# Fitting a Minibinder to a Strand and Loop of Peptide Deformylase

An exposed strand offers backbone hydrogen bonds, while a loop rich in proline and acidic residues mixes small nonpolar surfaces with charge. This site on bacterial peptide deformylase presented both, and a 68-residue minibinder had to accommodate them together.

Target sequence: MNIALLGEDVLRQTAQAVEDFSDAGLAAFIAKLKQAMLAAGGIGIAAPQVFDPRAVMIIASKANERYPDAPDMLPVVMINPTIISCSPEMEKGWEGCLSVPKLRGLVPRHRQVTFSYQDEQGTEHCLTWQGFLARIFQHEYDHLTGKVWLDRVESMADVIAEEVYFSRLQANR

Starting binder: MNIEVEPLEIYKTRSGKRYIAVLITFEDGRKHQTHGVLEEDSKMRFEFERYRFVIDENGNAEIEKLEQ

Computed backbone of the complex, before any changes:
């Protein structure tokens, strides 16, 4: 799968709701989307990032050197997600994505989000996530509403080259 | 009122931060699942539908109904 980069039209469009959960093409797409995320070492991906206009995203939180606060979990496929409410409390954290190469930014996100989504069978779920999980959800959800993490930074001074970000992570302590 | 809280799982991250997953059952039978951060005092705090929850790692809950 090719990755849509900042400037591609699909990244700025509102994603289209999925209505037919029994479509074999949807199941095949979700399997490919999951593989693309894993091959890139990602902890989340949204369909628009691979030029697909559907409201589909995957979150697979896993602790790694880039995200030591991430809890480990099995991949969660979220179809037609909707934010129900957000906490007033915000916290900043480092983000980056495949669609905005070479950059990382310190992005404010709501500390807690309550949301709904449908699984691959169309069954509805409603969850409340906090902390790093809430951050990942908001990051991926933005892709479904035509936004990227750059749209959320408070100042361009909070954006750094990815090489500088990794250099900071490799510093002892 | 009877709001039930059932602990489902505790996760520990690489940095040592802890998350707890709980299932909340309201009096009308509605269920809501929450994954949240266990703070340094081993409690998760969140608000949902006019309730404030303080839940410890064993699933013991202090629940406050928020009024205007």
């Amino acid at each position: 799968m090719n990755i849509a980069l900042l400037g591609e039209d699909v990244l700025r469009q509102t994603a289209q709701a999925v209505e037919d959960f029994s479509d074999a093409g949807l199941a095949a797409f979700i399997a490919k989307l999951k593989q693309a995320m894993l091959a890139a070492g990602g902890i989340g991906i949204a369909a628009p990032q691979v030029f697909d206009p559907r409201a589909v995203m995957i979150i697979a939180s896993k602790a790694n050197e880039r995200y030591p606060d991430a809890p480990d979990m099995l991949p969660v496929v979220m179809i037609n997600p909707t934010i129900i409410s957000c906490s007033p409390e915000m916290e900043k954290g480092w983000e980056g994505c495949l669609s905005v190469p070479k950059l990382r930014g310190l992005v404010p996100r709501h500390r807690q989000v309550t949301f709904s989504y449908q699984d691959e069978q169309g069954t509805e779920h409603c969850l409340t996530w906090q902390g790093f999980l809430a951050r990942i959800f908001q990051h991926e959800y933005d892709h479904l509403t035509g936004k990227v993490w750059l749209d959320r930074v408070e100042s361009m001074a909070d954006v750094i080259a990815e090489e500088v970000y990794f250099s900071r992570l490799q510093a002892n302590r | 009122m009877n709001i039930e809280v059932e602990p489902l799982e505790i996760y520990k991250t690489r940095s040592g931060k802890r998350y707890i997953a709980v299932l909340i059952t309201f009096e009308d039978g509605r269920k809501h699942q929450t994954h949240g951060v266990l703070e340094e005092d081993s409690k998760m705090r969140f608000e949902f539908e006019r309730y404030r929850f303080v839940i410890d790692e064993n699933g013991n809950a202090e629940i406050e109904k928020l009024e205007q």

Each round compared one replacement with the baseline, the best design up to that point. All structures and binding outcomes came from prediction, and none was measured.

## The second and fourth strands

The first round tested Tyr19Phe on the binder's second strand. Tyr19 lay against the target's Pro71 and Leu133 and hydrogen-bonded to the backbone of Phe132. The variant's predicted affinity decreased, and it could not be placed reliably on the target. Phenylalanine lacks only the hydroxyl, so losing that hydrogen bond was the likely cost.

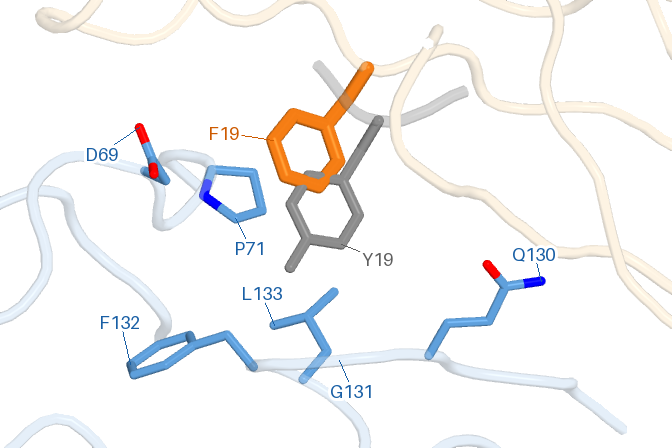
Tyr19Phe, with the old side chain in gray, the new one in orange and target residues including Pro71, Phe132 and Leu133 in blue. The close-ups each come from a single predicted structure, whose polar contacts are dashed; the text goes by what most predictions agree on, which may be fewer bonds.

Phe46Leu changed a fourth-strand residue that only grazed the target's Gln112 and Gln130. This variant was modelled as much the stronger binder and became the baseline. Leu46 brushed the same residues and Thr128. Such light contacts did not explain the large gain, though a smaller nonpolar side chain may have let the strands settle together better.

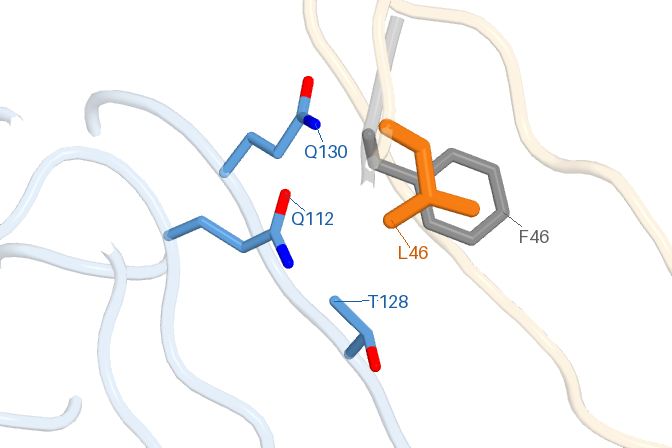
Phe46Leu beside the target's Gln112, Thr128 and Gln130.

Tyr19Thr replaced the ring that rested on the target's Pro71 and the hydroxyl that reached the Phe132 backbone. The affinity prediction was a steep decline from the baseline, with no dependable bound structure. Threonine has a hydroxyl too, but probably too short a reach. Together with Tyr19Phe, this suggested that both ring and hydroxyl mattered.

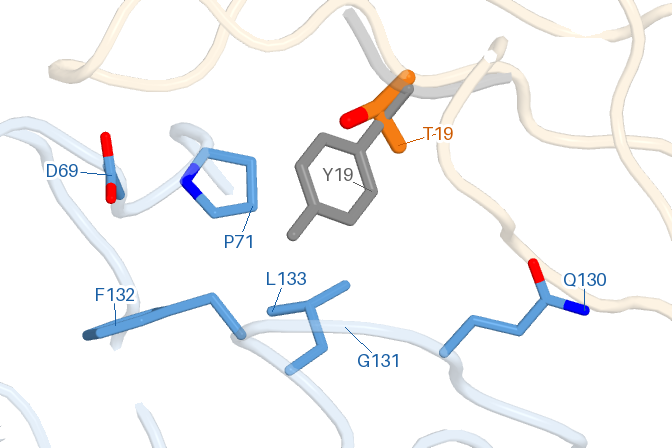
Tyr19Thr laid onto the earlier design's pose, near the target's Pro71, Phe132 and Leu133.

Glu47Gln removed a charge from the fourth strand, where Glu47 made a backbone hydrogen bond to the target's Gln112. Computed affinity fell, and glutamate stayed. Gln47 kept the bond, so the contacts did not account for the drop; a longer-range effect of the negative charge was one possibility.

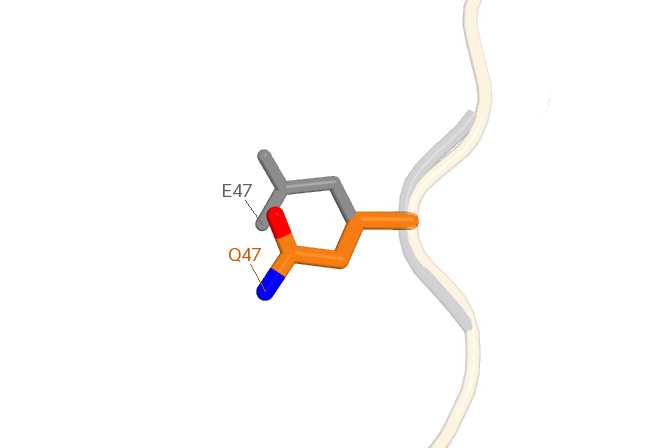
Glu47Gln, with no target residue near enough to draw.

## The third strand and the first hairpin

Thr34Val exchanged a hydroxyl for a methyl group on the third strand, where Thr34 leaned on the target's Thr128. The variant was predicted to be the stronger binder, and Val34 joined Leu46 in the baseline. Valine touched the same neighbor. It preserves the branched shape that suits a strand, and it probably avoided the cost of partly burying a polar group.

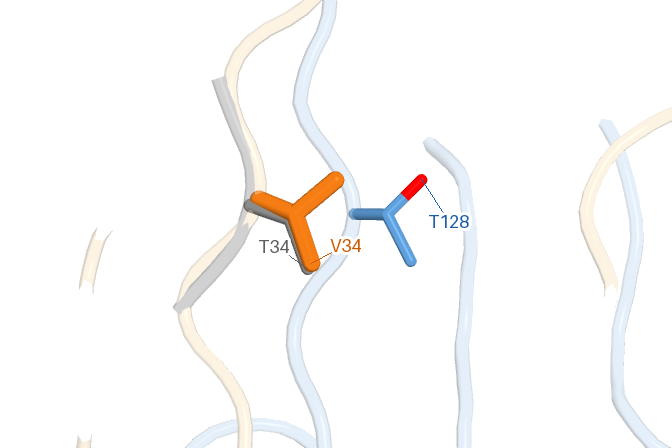
Thr34Val next to the target's Thr128.

Tyr11His altered a first-strand ring that sat against the target's Pro71. Predicted affinity showed no real departure from the baseline, which kept tyrosine. His11 gave up the proline contact and hydrogen-bonded to the target's Asp72 backbone. Elsewhere, binder Ser15 gained contact with target Asp69, while binder Gln33 lost contact with target Leu127. These exchanges may have roughly cancelled.

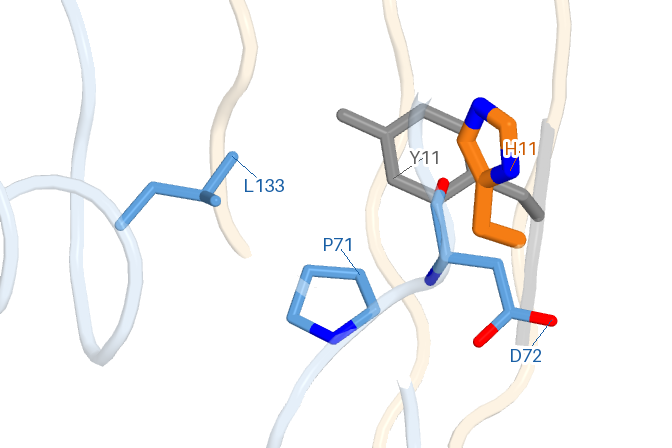
Tyr11His with the target's Pro71, Asp72 and Leu133.

Gln33Phe placed a ring on the third strand, where Gln33 touched the target's Leu127 and paired backbone to backbone with Thr128. Expected affinity decreased, and the replacement was dropped. Phe33 retained both interactions, and binder Ser15 gained contact with target Asp69, leaving the decline unexplained. The bulky ring may have been too exposed here.

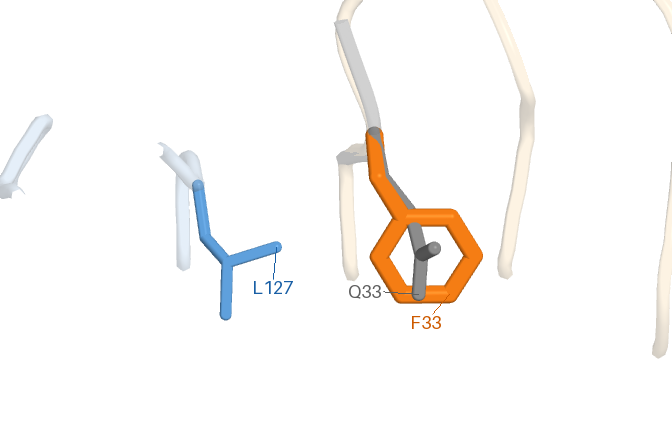
Gln33Phe beside the target's Leu127.

Arg14His lay in the loop joining the binder's first two strands. Arg14 rested along the target's Ala63, Asn64 and Pro68, and shared a backbone hydrogen bond with that proline. The variant was modelled as neither a stronger nor a weaker binder and was not kept. His14 preserved these contacts and also reached target Glu65, suggesting that backbone placement mattered more than side-chain identity.

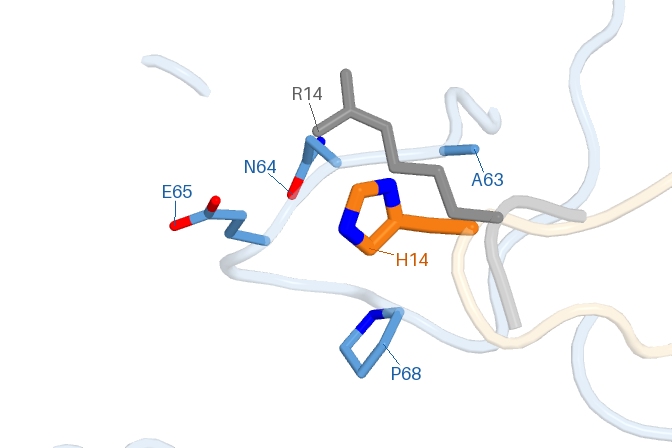
Arg14His among the target's Ala63, Asn64, Glu65 and Pro68.

Thr13His enlarged the neighboring first-strand residue, which nestled against the target's Asp69, Ala70 and Pro71. The affinity prediction was a large decline, so threonine remained. His13 kept those neighbors and hydrogen-bonded to the Asp69 backbone. However, binder Arg14 and Ser15 both lost their backbone bonds to target Pro68, and Arg14 lost contact with target Ala63. The larger ring probably pushed the binder's loop out of position, a cost that the new bond could not repay.

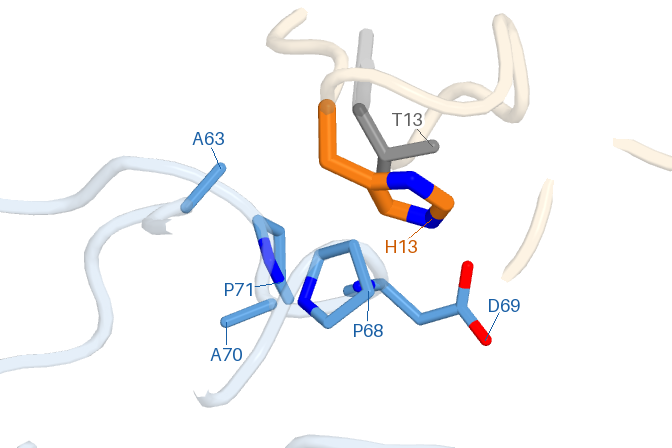
Thr13His with the target's Ala63, Pro68, Asp69, Ala70 and Pro71.

## The fourth strand and the hairpin loop

Leu46Asp introduced a charge where leucine lightly touched the target's Gln112, Thr128 and Gln130. Predicted affinity dropped sharply, no trustworthy pose emerged, and leucine stayed. Aspartate is costly to shield from water and poorly suited to strands, so it may have disturbed either the interface or the binder's own fold. Of the side chains tried here, the midsized nonpolar one fared best.

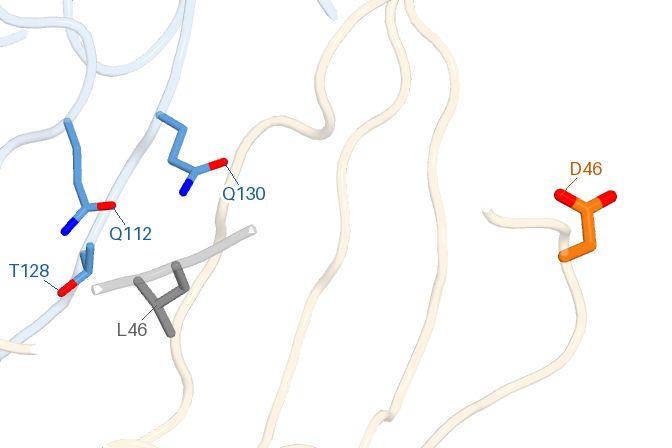
Leu46Asp laid onto the earlier design's pose, beside the target's Gln112, Thr128 and Gln130.

Glu47Asp shortened the acidic residue that made a backbone hydrogen bond to the target's Gln112. The variant was computed to bind about as strongly as the baseline, which remained unchanged. Asp47 kept the bond, just as glutamine had. Since both acids fared better than the amide, charge seemed more important than length.

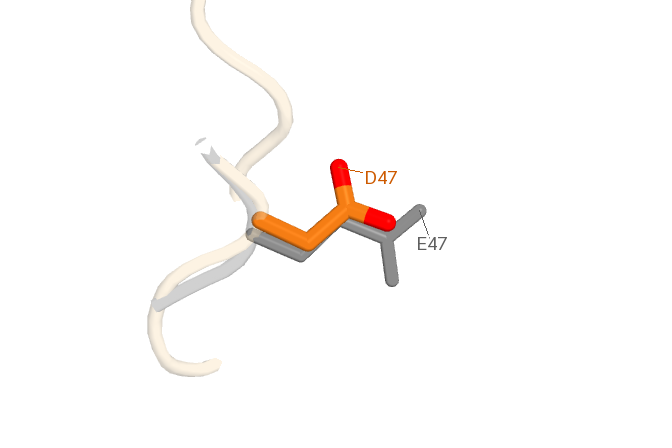
Glu47Asp, with no target residue within drawing range.

Arg14Met removed the positive charge from the loop residue lying along the target's Ala63, Asn64 and Pro68. The affinity prediction showed little change, and arginine was retained. Met14 held the same contacts, including the backbone bond to Pro68. As with histidine, this implied that arginine's charge was dispensable.

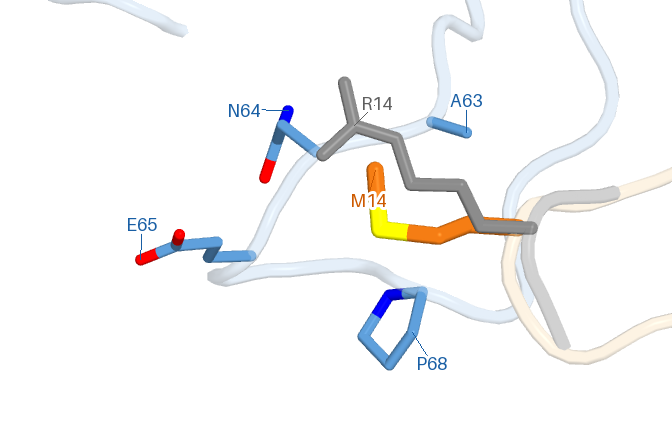
Arg14Met near the target's Ala63, Asn64, Glu65 and Pro68.

## Along the target's strands

His35Ile changed a third-strand residue whose backbone paired with the target's Thr128 and Gln130, and whose ring met Trp129 and Leu133. Predicted affinity increased, and Ile35 entered the baseline. It kept those interactions and also reached target Met73. Binder Ser15 gained contact with target Asp69, while binder Tyr19 lost contact with target Leu133. Methionine, tryptophan and leucine formed a hydrophobic patch that probably suited isoleucine better than polar histidine.

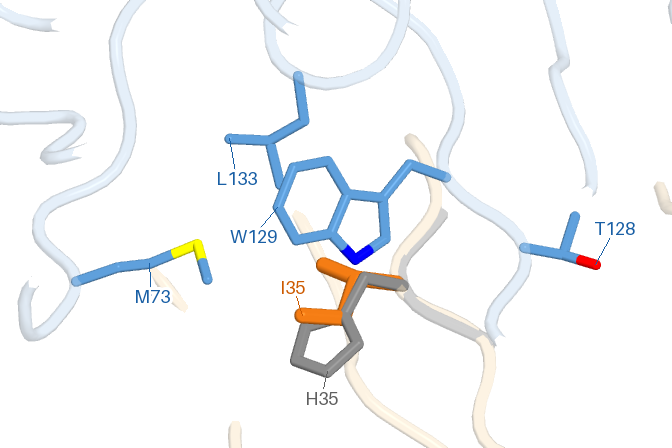
His35Ile with the target's Met73, Thr128, Trp129 and Leu133.

Val37Gln came farther along that strand, where valine lay against the target's Gln130 and made a backbone hydrogen bond to it. In the model, the variant bound neither more nor less strongly, so valine stayed. Gln37 kept the bond but lost the packing, which apparently contributed little.

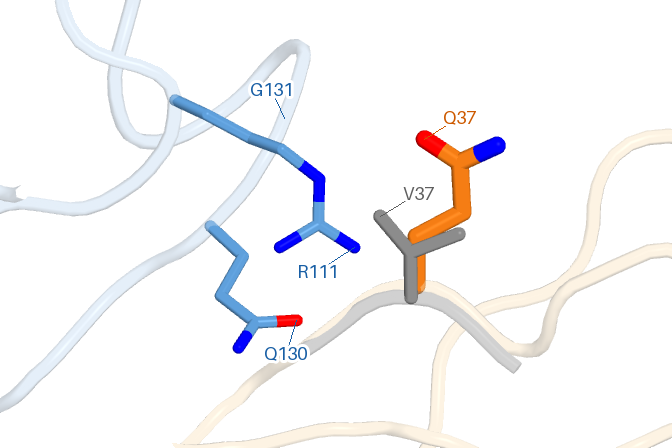
Val37Gln near the target's Arg111, Gln130 and Gly131.

Phe48Leu trimmed a fourth-strand side chain that, in this baseline, only skimmed the target's Thr114 and Thr128. Computed affinity stayed about level, and the replacement was not adopted. Leu48 made the same faint contacts, suggesting little need for the ring. The identical exchange had mattered greatly at position 46, so light contact alone was a poor guide to tolerance.

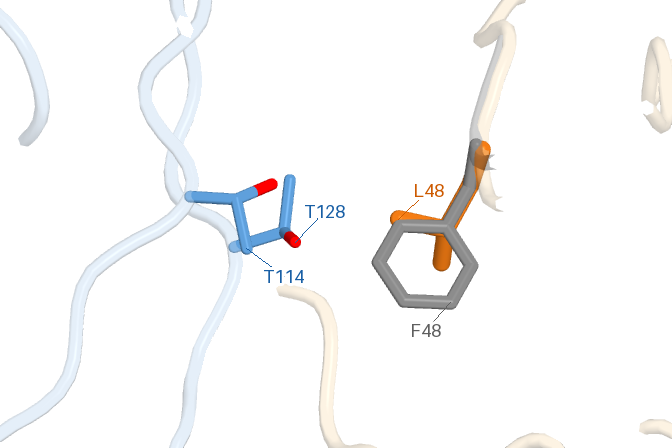
Phe48Leu beside the target's Thr114 and Thr128.

Arg45Thr put a short, neutral residue on the fourth strand, where Arg45 made a backbone hydrogen bond to the target's Gln130. Predicted affinity was maintained, and the baseline kept arginine. Thr45 formed the same bond, which presumably depended little on the side chain.

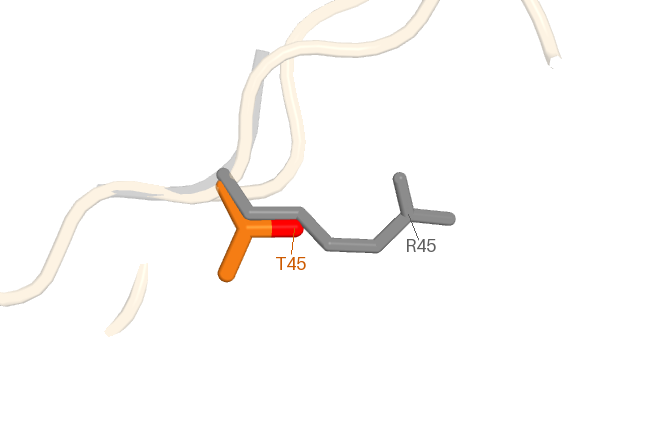
Arg45Thr, with no target residue close enough to appear.

## What the site asked of a binder

The best design carried Thr34Val + His35Ile + Phe46Leu and was predicted to bind far better than the start.

Final binder: MNIEVEPLEIYKTRSGKRYIAVLITFEDGRKHQVIGVLEEDSKMRLEFERYRFVIDENGNAEIEKLEQ

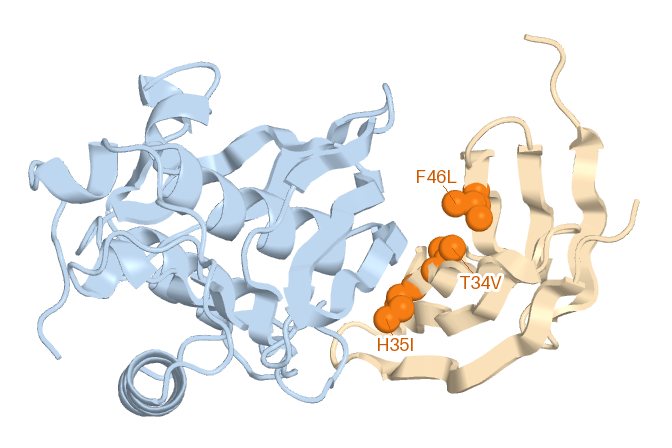
The whole final complex, with the target in pale blue, the binder in pale orange and side chains that differ from the start as orange spheres.

The predictions favored a binder strand paired through the backbones of positions 33 and 35 with the target's Thr128 and Gln130. Branched nonpolar side chains suited this strand, with Val34 against target Thr128 and Ile35 in the patch of Met73, Trp129 and Leu133. On the binder's fourth strand, they favored leucine at 46 and an acidic residue at 47, although direct contacts explained neither preference.

Toward the target's loop, the models preferred a compact Thr13, which appeared to let binder residues 14 and 15 bond to the backbone of target Pro68. They also preferred binder Tyr19, with its ring on target Pro71 and its hydroxyl at the Phe132 backbone. Binder positions 11, 14, 37, 45 and 48 tolerated the replacements tried. The changes to avoid, by these predictions, were extra bulk at 13, loss of the ring or hydroxyl at 19, phenylalanine at 33, phenylalanine or aspartate at 46, and removal of the charge at 47.